The target is a bacterial maltose O-acetyltransferase.

Target sequence: MNNKIYTLMKKFSKILRFFPYRLRTSLYEINTRTNFKIQLAIRYIILASIAKQIGNNVYIGKNVSLKNMKNTIIGDNVSIHDMCYIDGYGGLEIGDNVSIAHSSTLITTNHTWNDTTIPIKYNEVSKGKIVIKDDVWIGCGVRVLSNVTIKQRSVVAAGSIVVKDLESGWLGAGVPMKKIKKLEE

Starting minibinder: QKSEYAIALKVVKPMFAVLAALLADDDDDDDDGDDDDGDDPASEFLFDLAEEMIRRLERMARRMMSS

This is the structural model for those sequences.
């Protein structure tokens, strides 16, 4: 899709902002099943109506769950592939040229267990912003947990659990993720 | 809830229909290396129609949500 179409889609997103948030999320949910161009466009338009800022050339694959995205910033040339789950309650920033492979999870909250007098499920939830810098590739089946920054030009191997920051220029892998090697020799 | 959904559909259905027409008229692959296709007369007509529809839909949405 070209720049003229993205300009038009952003104008459509402004019209959607006249509707209640709940109606916009319901419209998203009935448009998740395919990767036909029209459904790709509708998913983009709805996210653009919710997010704080969104760039051009953003791809949202089928069956992607987007929760609490109103404080989310997304740059240009971002792909979120099929079956990802993204909860931006604690804040989410995604830079330019980012790809998140299928079935990955970004969760900006965490349960706490500080109150020992009640079950853990009833303890408070903490928030922790996730920041994904430019030129990052996140493999499939990755879990990125709260309060994590993945720095520019890095790769997270498939299946990893990201509990700490990843430095620029590194491949991270494992459960929990650790730095494995520099991307450049 | 149900009537809010019906009202929203009156606005979004024409919007999606114009978008579907533009996407069908446009080249459907990202691997089209020629980016000049936005200047053809049929494309220009559809974009002009879309702009007029946007103005009409915005007025409609304002009336439906401000009452």
């Amino acid at each position: 899709m070209n720049n003229k179409i993205y300009t038009l889609m952003k104008k459509f997103s402004k019209i959607l902002r006249f509707f209640p948030y709940r109606l916009r999320t319901s419209l998203y949910e009935i448009n998740t099943r395919t990767n036909f161009k029209i459904q790709l466009a509708i998913r983009y338009i709805i996210l653009a109506s919710i997010a704080k800022q969104i760039g051009n050339n953003v791809y949202i694959g089928k069956n992607v769950s987007l929760k609490n995205m109103k404080n989310t910033i997304i740059g240009d040339n971002v792909s979120i592939h099929d079956m990802c789950y993204i909860d931006g309650y604690g804040g989410l920033e995604i830079g330019d040229n980012v790809s998140i492979a299928h079935s990955s999870t970004l969760i900006t909250t965490n349960h706490t267990w500080n109150d020992t007098t009640i079950p853990i499920k009833y303890n408070e939830v903490s928030k922790g912003k996730i920041v994904i810098k430019d030129d990052v590739w996140i493999g499939c089946g990755v879990r990125v947990l709260s309060n994590v920054t993945i720095k520019q030009r890095s790769v997270v191997a498939a299946g990893s659990i990201v509990v700490k920051d990843l430095e620029s220029g590194w491949l991270g892998a494992g459960v929990p993720m650790k730095k494995i090697k520099k991307l450049e020799e | 809830q149900k009537s809010e959904y019906a009202i929203a559909l009156k606005v979004v259905k024409p919007m999606f229909a114009v978008l579907a027409a533009l996407l069908a008229d446009d080249d459907d692959d990202d691997d089209d290396g020629d980016d000049d296709d936005g200047d053809d007369p049929a494309s220009e007509f559809l974009f002009d129609l879309a702009e007029e529809m946007i103005r009409r839909l915005e007025r409609m949405a304002r009336r439906m949500m401000s009452s």

Nothing here was tested at the bench: all structures and effects on binding are predictions.

## Variant 1

What does E44Y+F47Q do? Binder E44 has no steady contact, while F47 rests against target K4, I5 and L8.

Result: Predicted affinity falls, and the starting design stays the parent. No reliable pose emerges. Glutamine may cover this greasy patch poorly, though either edit could be responsible.

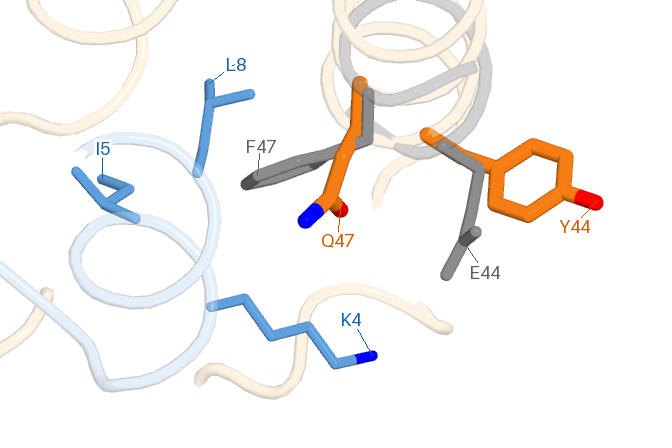
E44Y+F47Q near target K4, I5 and L8, with old side chains gray, new ones orange and target residues blue. Each close-up shows one of several predicted models, with close polar atoms joined by dashes; some don't hold up in repeat predictions, and the text doesn't count them.

## Variant 2

How does D26N+I54E fare? Binder D26 touches target I5, and I54 sits among target L8, K11, F12 and I15.

Result: A predicted loss, with the pose uncertain. Despite the nearby lysine, a charge in I54's largely nonpolar surroundings is probably costly.

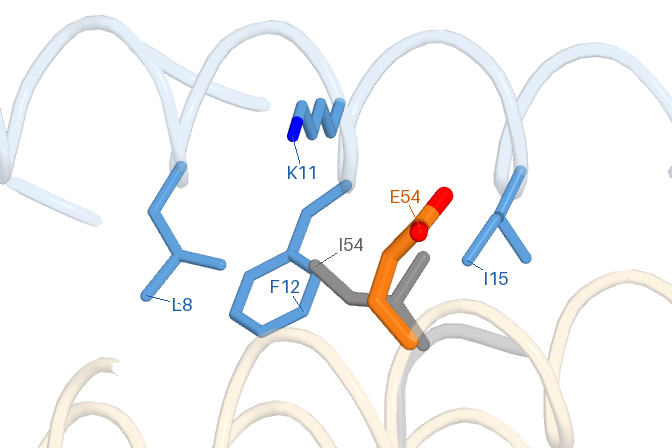
I54E near target L8, K11, F12 and I15.

## Variant 3

What about L23F+R62K? In the first helix, binder L23 meets target M1, I5, K37 and I38; in the second, R62 lies against target F18.

Result: Predicted affinity holds level, so the parent stands. F23 adds target A41 and K62 keeps F18. Elsewhere, binder V18 and M53 reach target F12 while D26 leaves target I5. More contacts need not mean a better design.

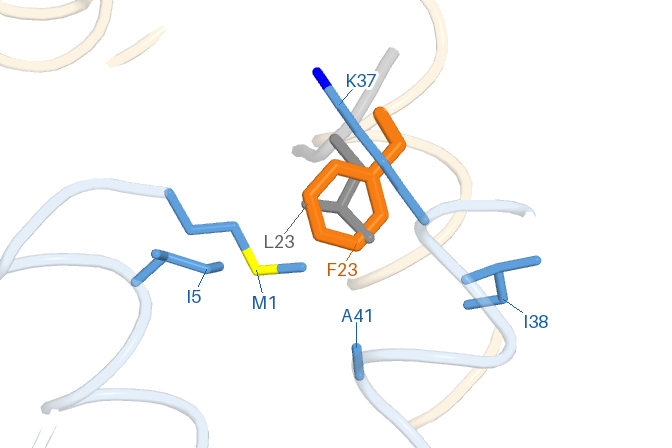
L23F with target M1, I5, K37, I38 and A41.

## Variant 4

Does D28N+F47Y matter? Binder loop residue D28 grazes target K37, and F47 covers target K4, I5 and L8.

Result: No appreciable predicted change, and neither edit is kept. Y47 preserves the ring's packing and hydrogen-bonds to the target I5 backbone, while N28 has no steady partner. The new bond brings no evident net benefit.

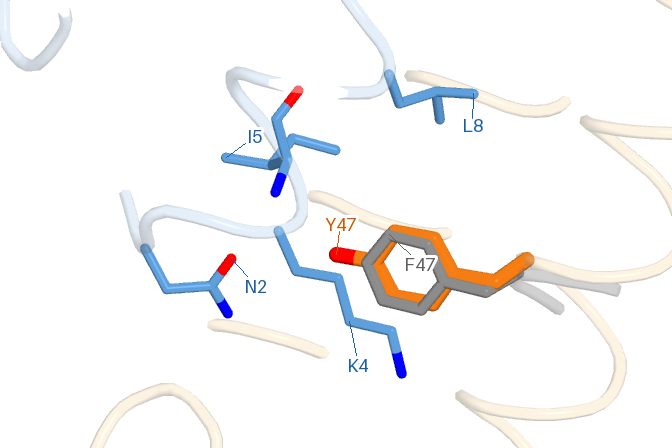
F47Y with target N2, K4, I5 and L8.

## Variant 5

And F47Y+E58T? The same binder ring changes, now alongside E58, which lies against target F18.

Result: A predicted gain makes this the parent. Y47 forms the same backbone bond, T58 keeps F18, and binder M65 reaches target P20. Removing a charge beside an aromatic ring may help, but E58T is never tested alone.

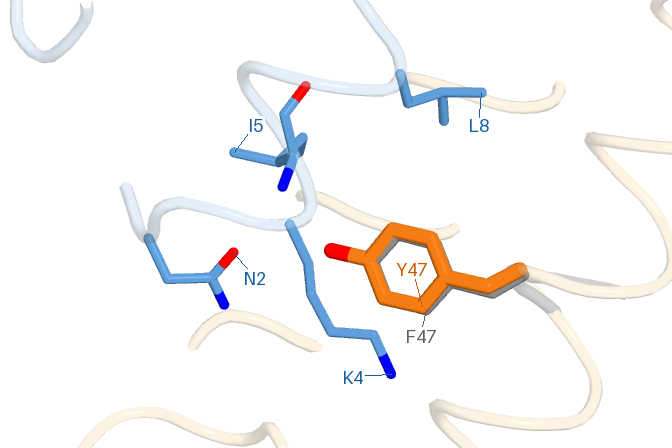
F47Y beside target N2, K4, I5 and L8.

## Variant 6

What follows from A20S+I54N? Binder A20 touches target I38, and I54 still contacts target L8, K11, F12 and I15.

Result: The prediction is a loss. S20 only brushes I38, N54 retains just K11, and binder Y47 loses target L8. Together with variant 2, this suggests that position 54 needs a nonpolar side chain, charge aside.

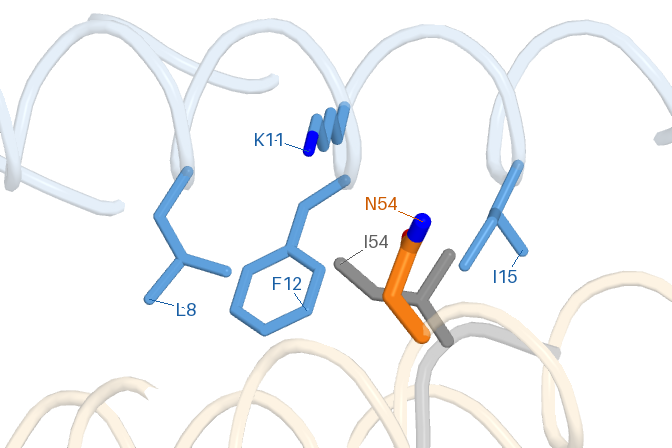
I54N near target L8, K11, F12 and I15.

## Variant 7

Where does M15I+A61F lead? Binder M15 spans target F12, I15 and L16, while A61 meets target F18 and F19.

Result: Predicted affinity hardly moves, and the parent is retained. Binder I15 keeps only F12, and F61 has the same partners as alanine. Contacts appear and disappear elsewhere, perhaps cancelling out.

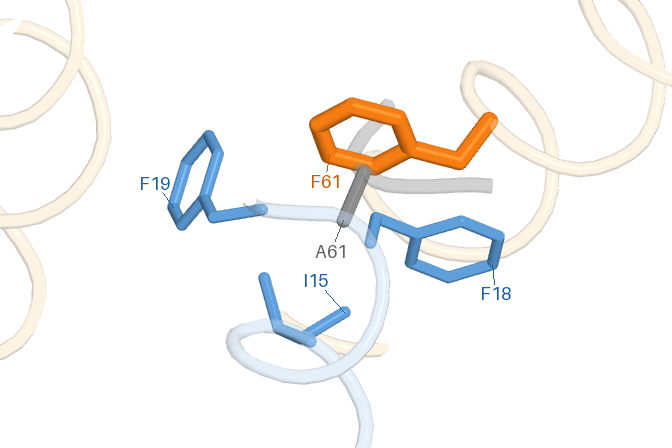
A61F with target I15, F18 and F19, the old binder overlaid on the new pose.

## Variant 8

What happens with V11F+L23F+M53L+I54V? Binder V11 touches target F19, and M53 has no steady contact. Binder L23 meets target M1, I5, K37 and I38; I54 meets target L8, K11, F12 and I15.

Result: Predicted affinity rises, and all four edits carry forward. F11 adds target I15, F23 trades M1 for A41, L53 reaches F12, and V54 keeps K11 and F12. Binder Y47 now hydrogen-bonds to target N2. A better nonpolar fit is plausible, but no single edit can claim the credit.

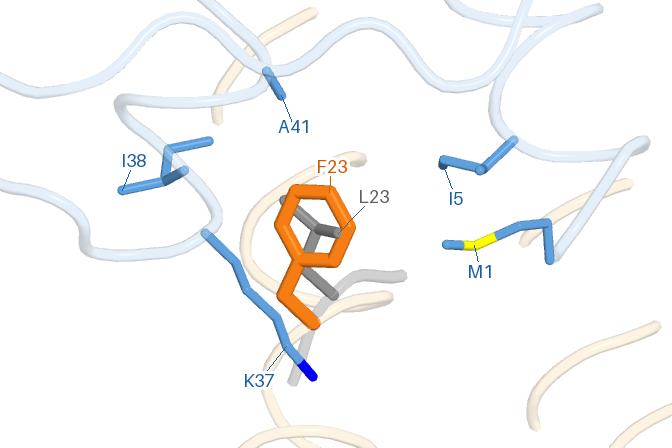
L23F among target M1, I5, K37, I38 and A41.

## Variant 9

Does Y5T+M65A make a difference? Near opposite ends of the binder, Y5 touches target L23 and M65 touches target F18.

Result: The prediction is essentially flat, leaving the parent in place. T5 barely reaches L23, while A65 still meets F18. Neither original side chain seems essential.

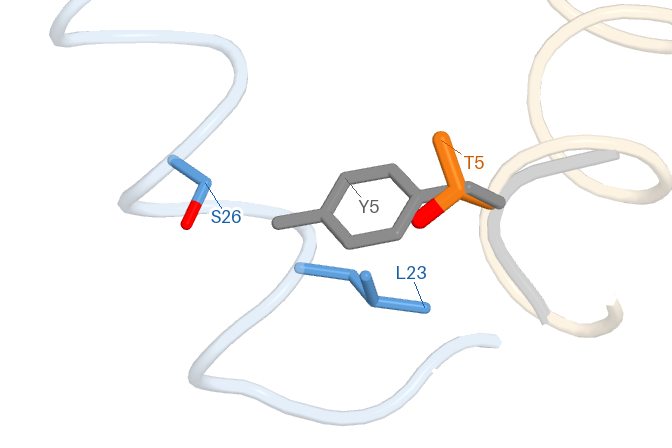
Y5T near target L23 and S26.

## Variant 10

How about L53Q+L57A? One turn apart on the second helix, binder L53 and L57 contact target F12 and I15, respectively.

Result: A large predicted loss, with no dependable pose. Making one leucine polar and shortening the other probably strips hydrophobic cover from the middle of the interface.

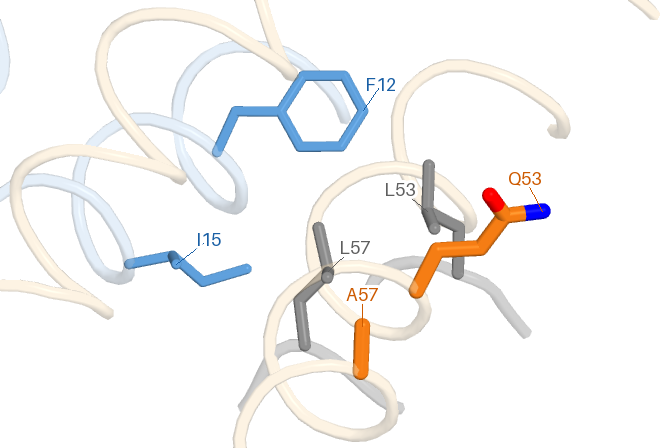
L53Q+L57A near target F12 and I15, overlaid on the parent's pose.

## Variant 11

What comes of A8S+Y47D? Binder A8 sits against target F19; Y47 lies along target K4 and I5 and hydrogen-bonds to N2.

Result: Predicted affinity falls sharply, and the binder cannot be placed with confidence. Aspartate likely cannot replace the ring's packing, and serine may also be unwelcome beside F19.

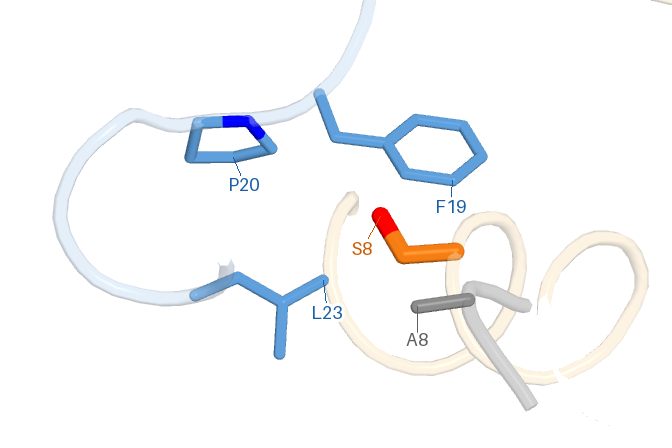
A8S near target F19, P20 and L23.

## Variant 12

What does Y5F+F16L bring? Binder Y5 contacts target L23, and F16 contacts target I42.

Result: This becomes the parent, with a predicted gain. F5 extends to target L27 and I30 as well as L23, while binder L16 keeps I42. Shedding the hydroxyl may let the ring settle among these aliphatic residues, although leucine could contribute too.

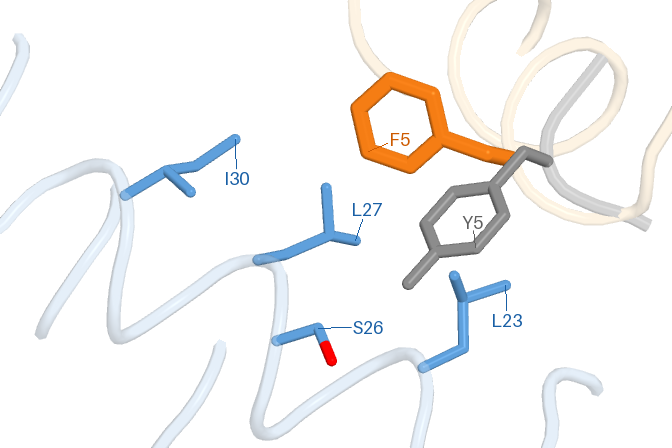
Y5F with target L23, S26, L27 and I30.

## Variant 13

How does Y47S+A50Q compare? Binder Y47 engages target N2, K4 and I5, and A50 faces target L8.

Result: A steep predicted loss leaves no trustworthy pose. Serine offers a hydroxyl without tyrosine's reach or surface, and glutamine may crowd L8. Every variant lacking a ring at 47 has lost ground, though each carried a second edit.

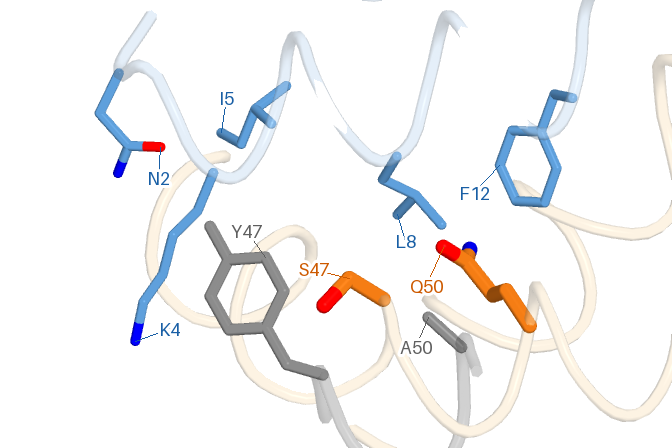
Y47S+A50Q near target N2, K4, I5, L8 and F12, overlaid on the parent's pose.

## Variant 14

What of V12M+D28A? Binder V12 just skims target L16, and D28 has no lasting contact.

Result: Predicted affinity is about unchanged, and the edits are dropped. M12 reaches target L16 and L27, but binder A8 loses target L23, possibly offsetting that. A28 remains without a partner.

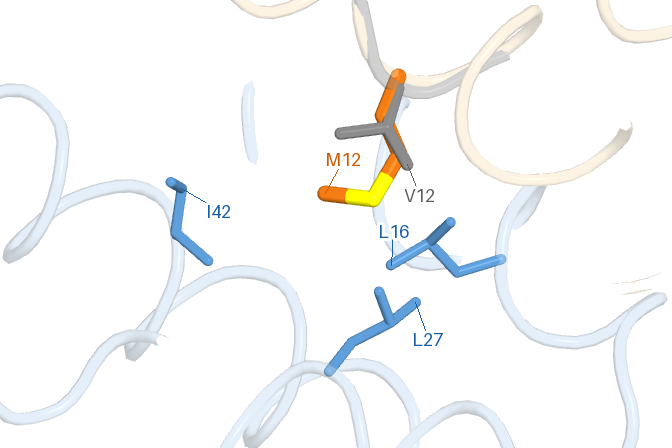
V12M with target L16, L27 and I42.

## Variant 15

What is the effect of L16R+L22I? Binder L16 rests on target I42, while L22 makes glancing contact with target L8.

Result: Predicted affinity drops steeply, and no convincing pose is found. Placing arginine's charge against I42 is the likelier cause, since L22I preserves size and hydrophobicity.

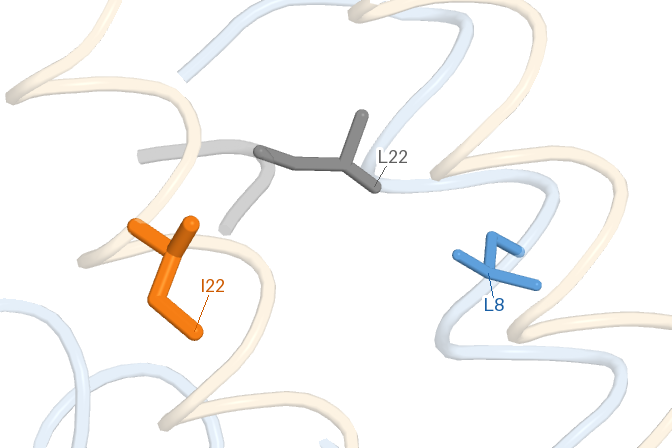
L22I near target L8, overlaid on the parent's pose.

## Variant 16

Where does F11Y+T58L land? Binder F11 contacts target I15 and F19, and T58 scarcely touches target I15.

Result: The predicted loss is large. L58 packs against target I15 and F18, but Y11 loses I15; binder F5 also leaves target I30, and E51 loses its packing on target K11. The hydroxyl or the bulkier leucine may shift the helices, though these contacts do not fully explain so large a fall.

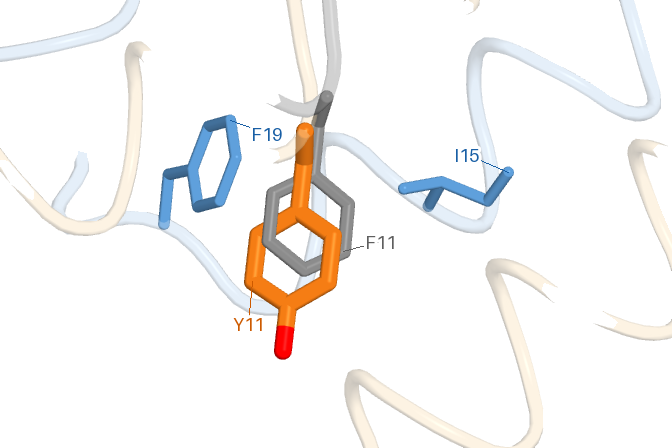
F11Y with target I15 and F19.

## What this target wants

The best design is variant 12, which carries Y5F+V11F+F16L+L23F+F47Y+M53L+I54V+E58T. It has a confidently modelled interface and a large predicted gain over the start.

Final sequence: QKSEFAIALKFVKPMLAVLAALFADDDDDDDDGDDDDGDDPASEFLYDLAEELVRRLTRMARRMMSS

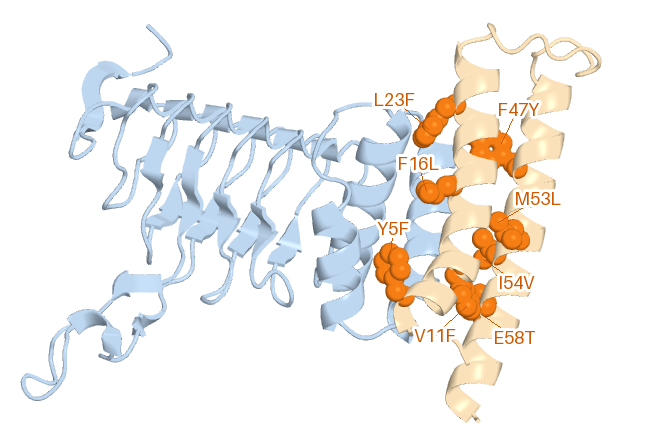
The final complex, with the target pale blue, the binder pale orange and changed side chains as orange spheres.

The predictions favor two helices presenting a broad nonpolar face. On the binder's first helix, they favor phenylalanine at 5 against target L23, L27 and I30, at 11 against target I15 and F19, and at 23 against target I5, K37 and I38. Binder M15 and L19 cover target F12, and a nonpolar residue at 16 meets target I42.

On the second helix, they favor a ring at 47 beside target K4 and I5, with aliphatic residues at 53, 54 and 57 around target F12 and I15. Alanine appears to suit the close contacts at binder 8, 20 and 50. Charges fit at the margins, where binder D27, E44 and E51 form modelled salt bridges with target K37, K4 and K11, respectively.

The predictions argue against removing the ring at 47, putting polar or charged groups at 16, 53 or 54, and combining F11Y with T58L. Because edits always come together, these preferences remain inferences about individual positions.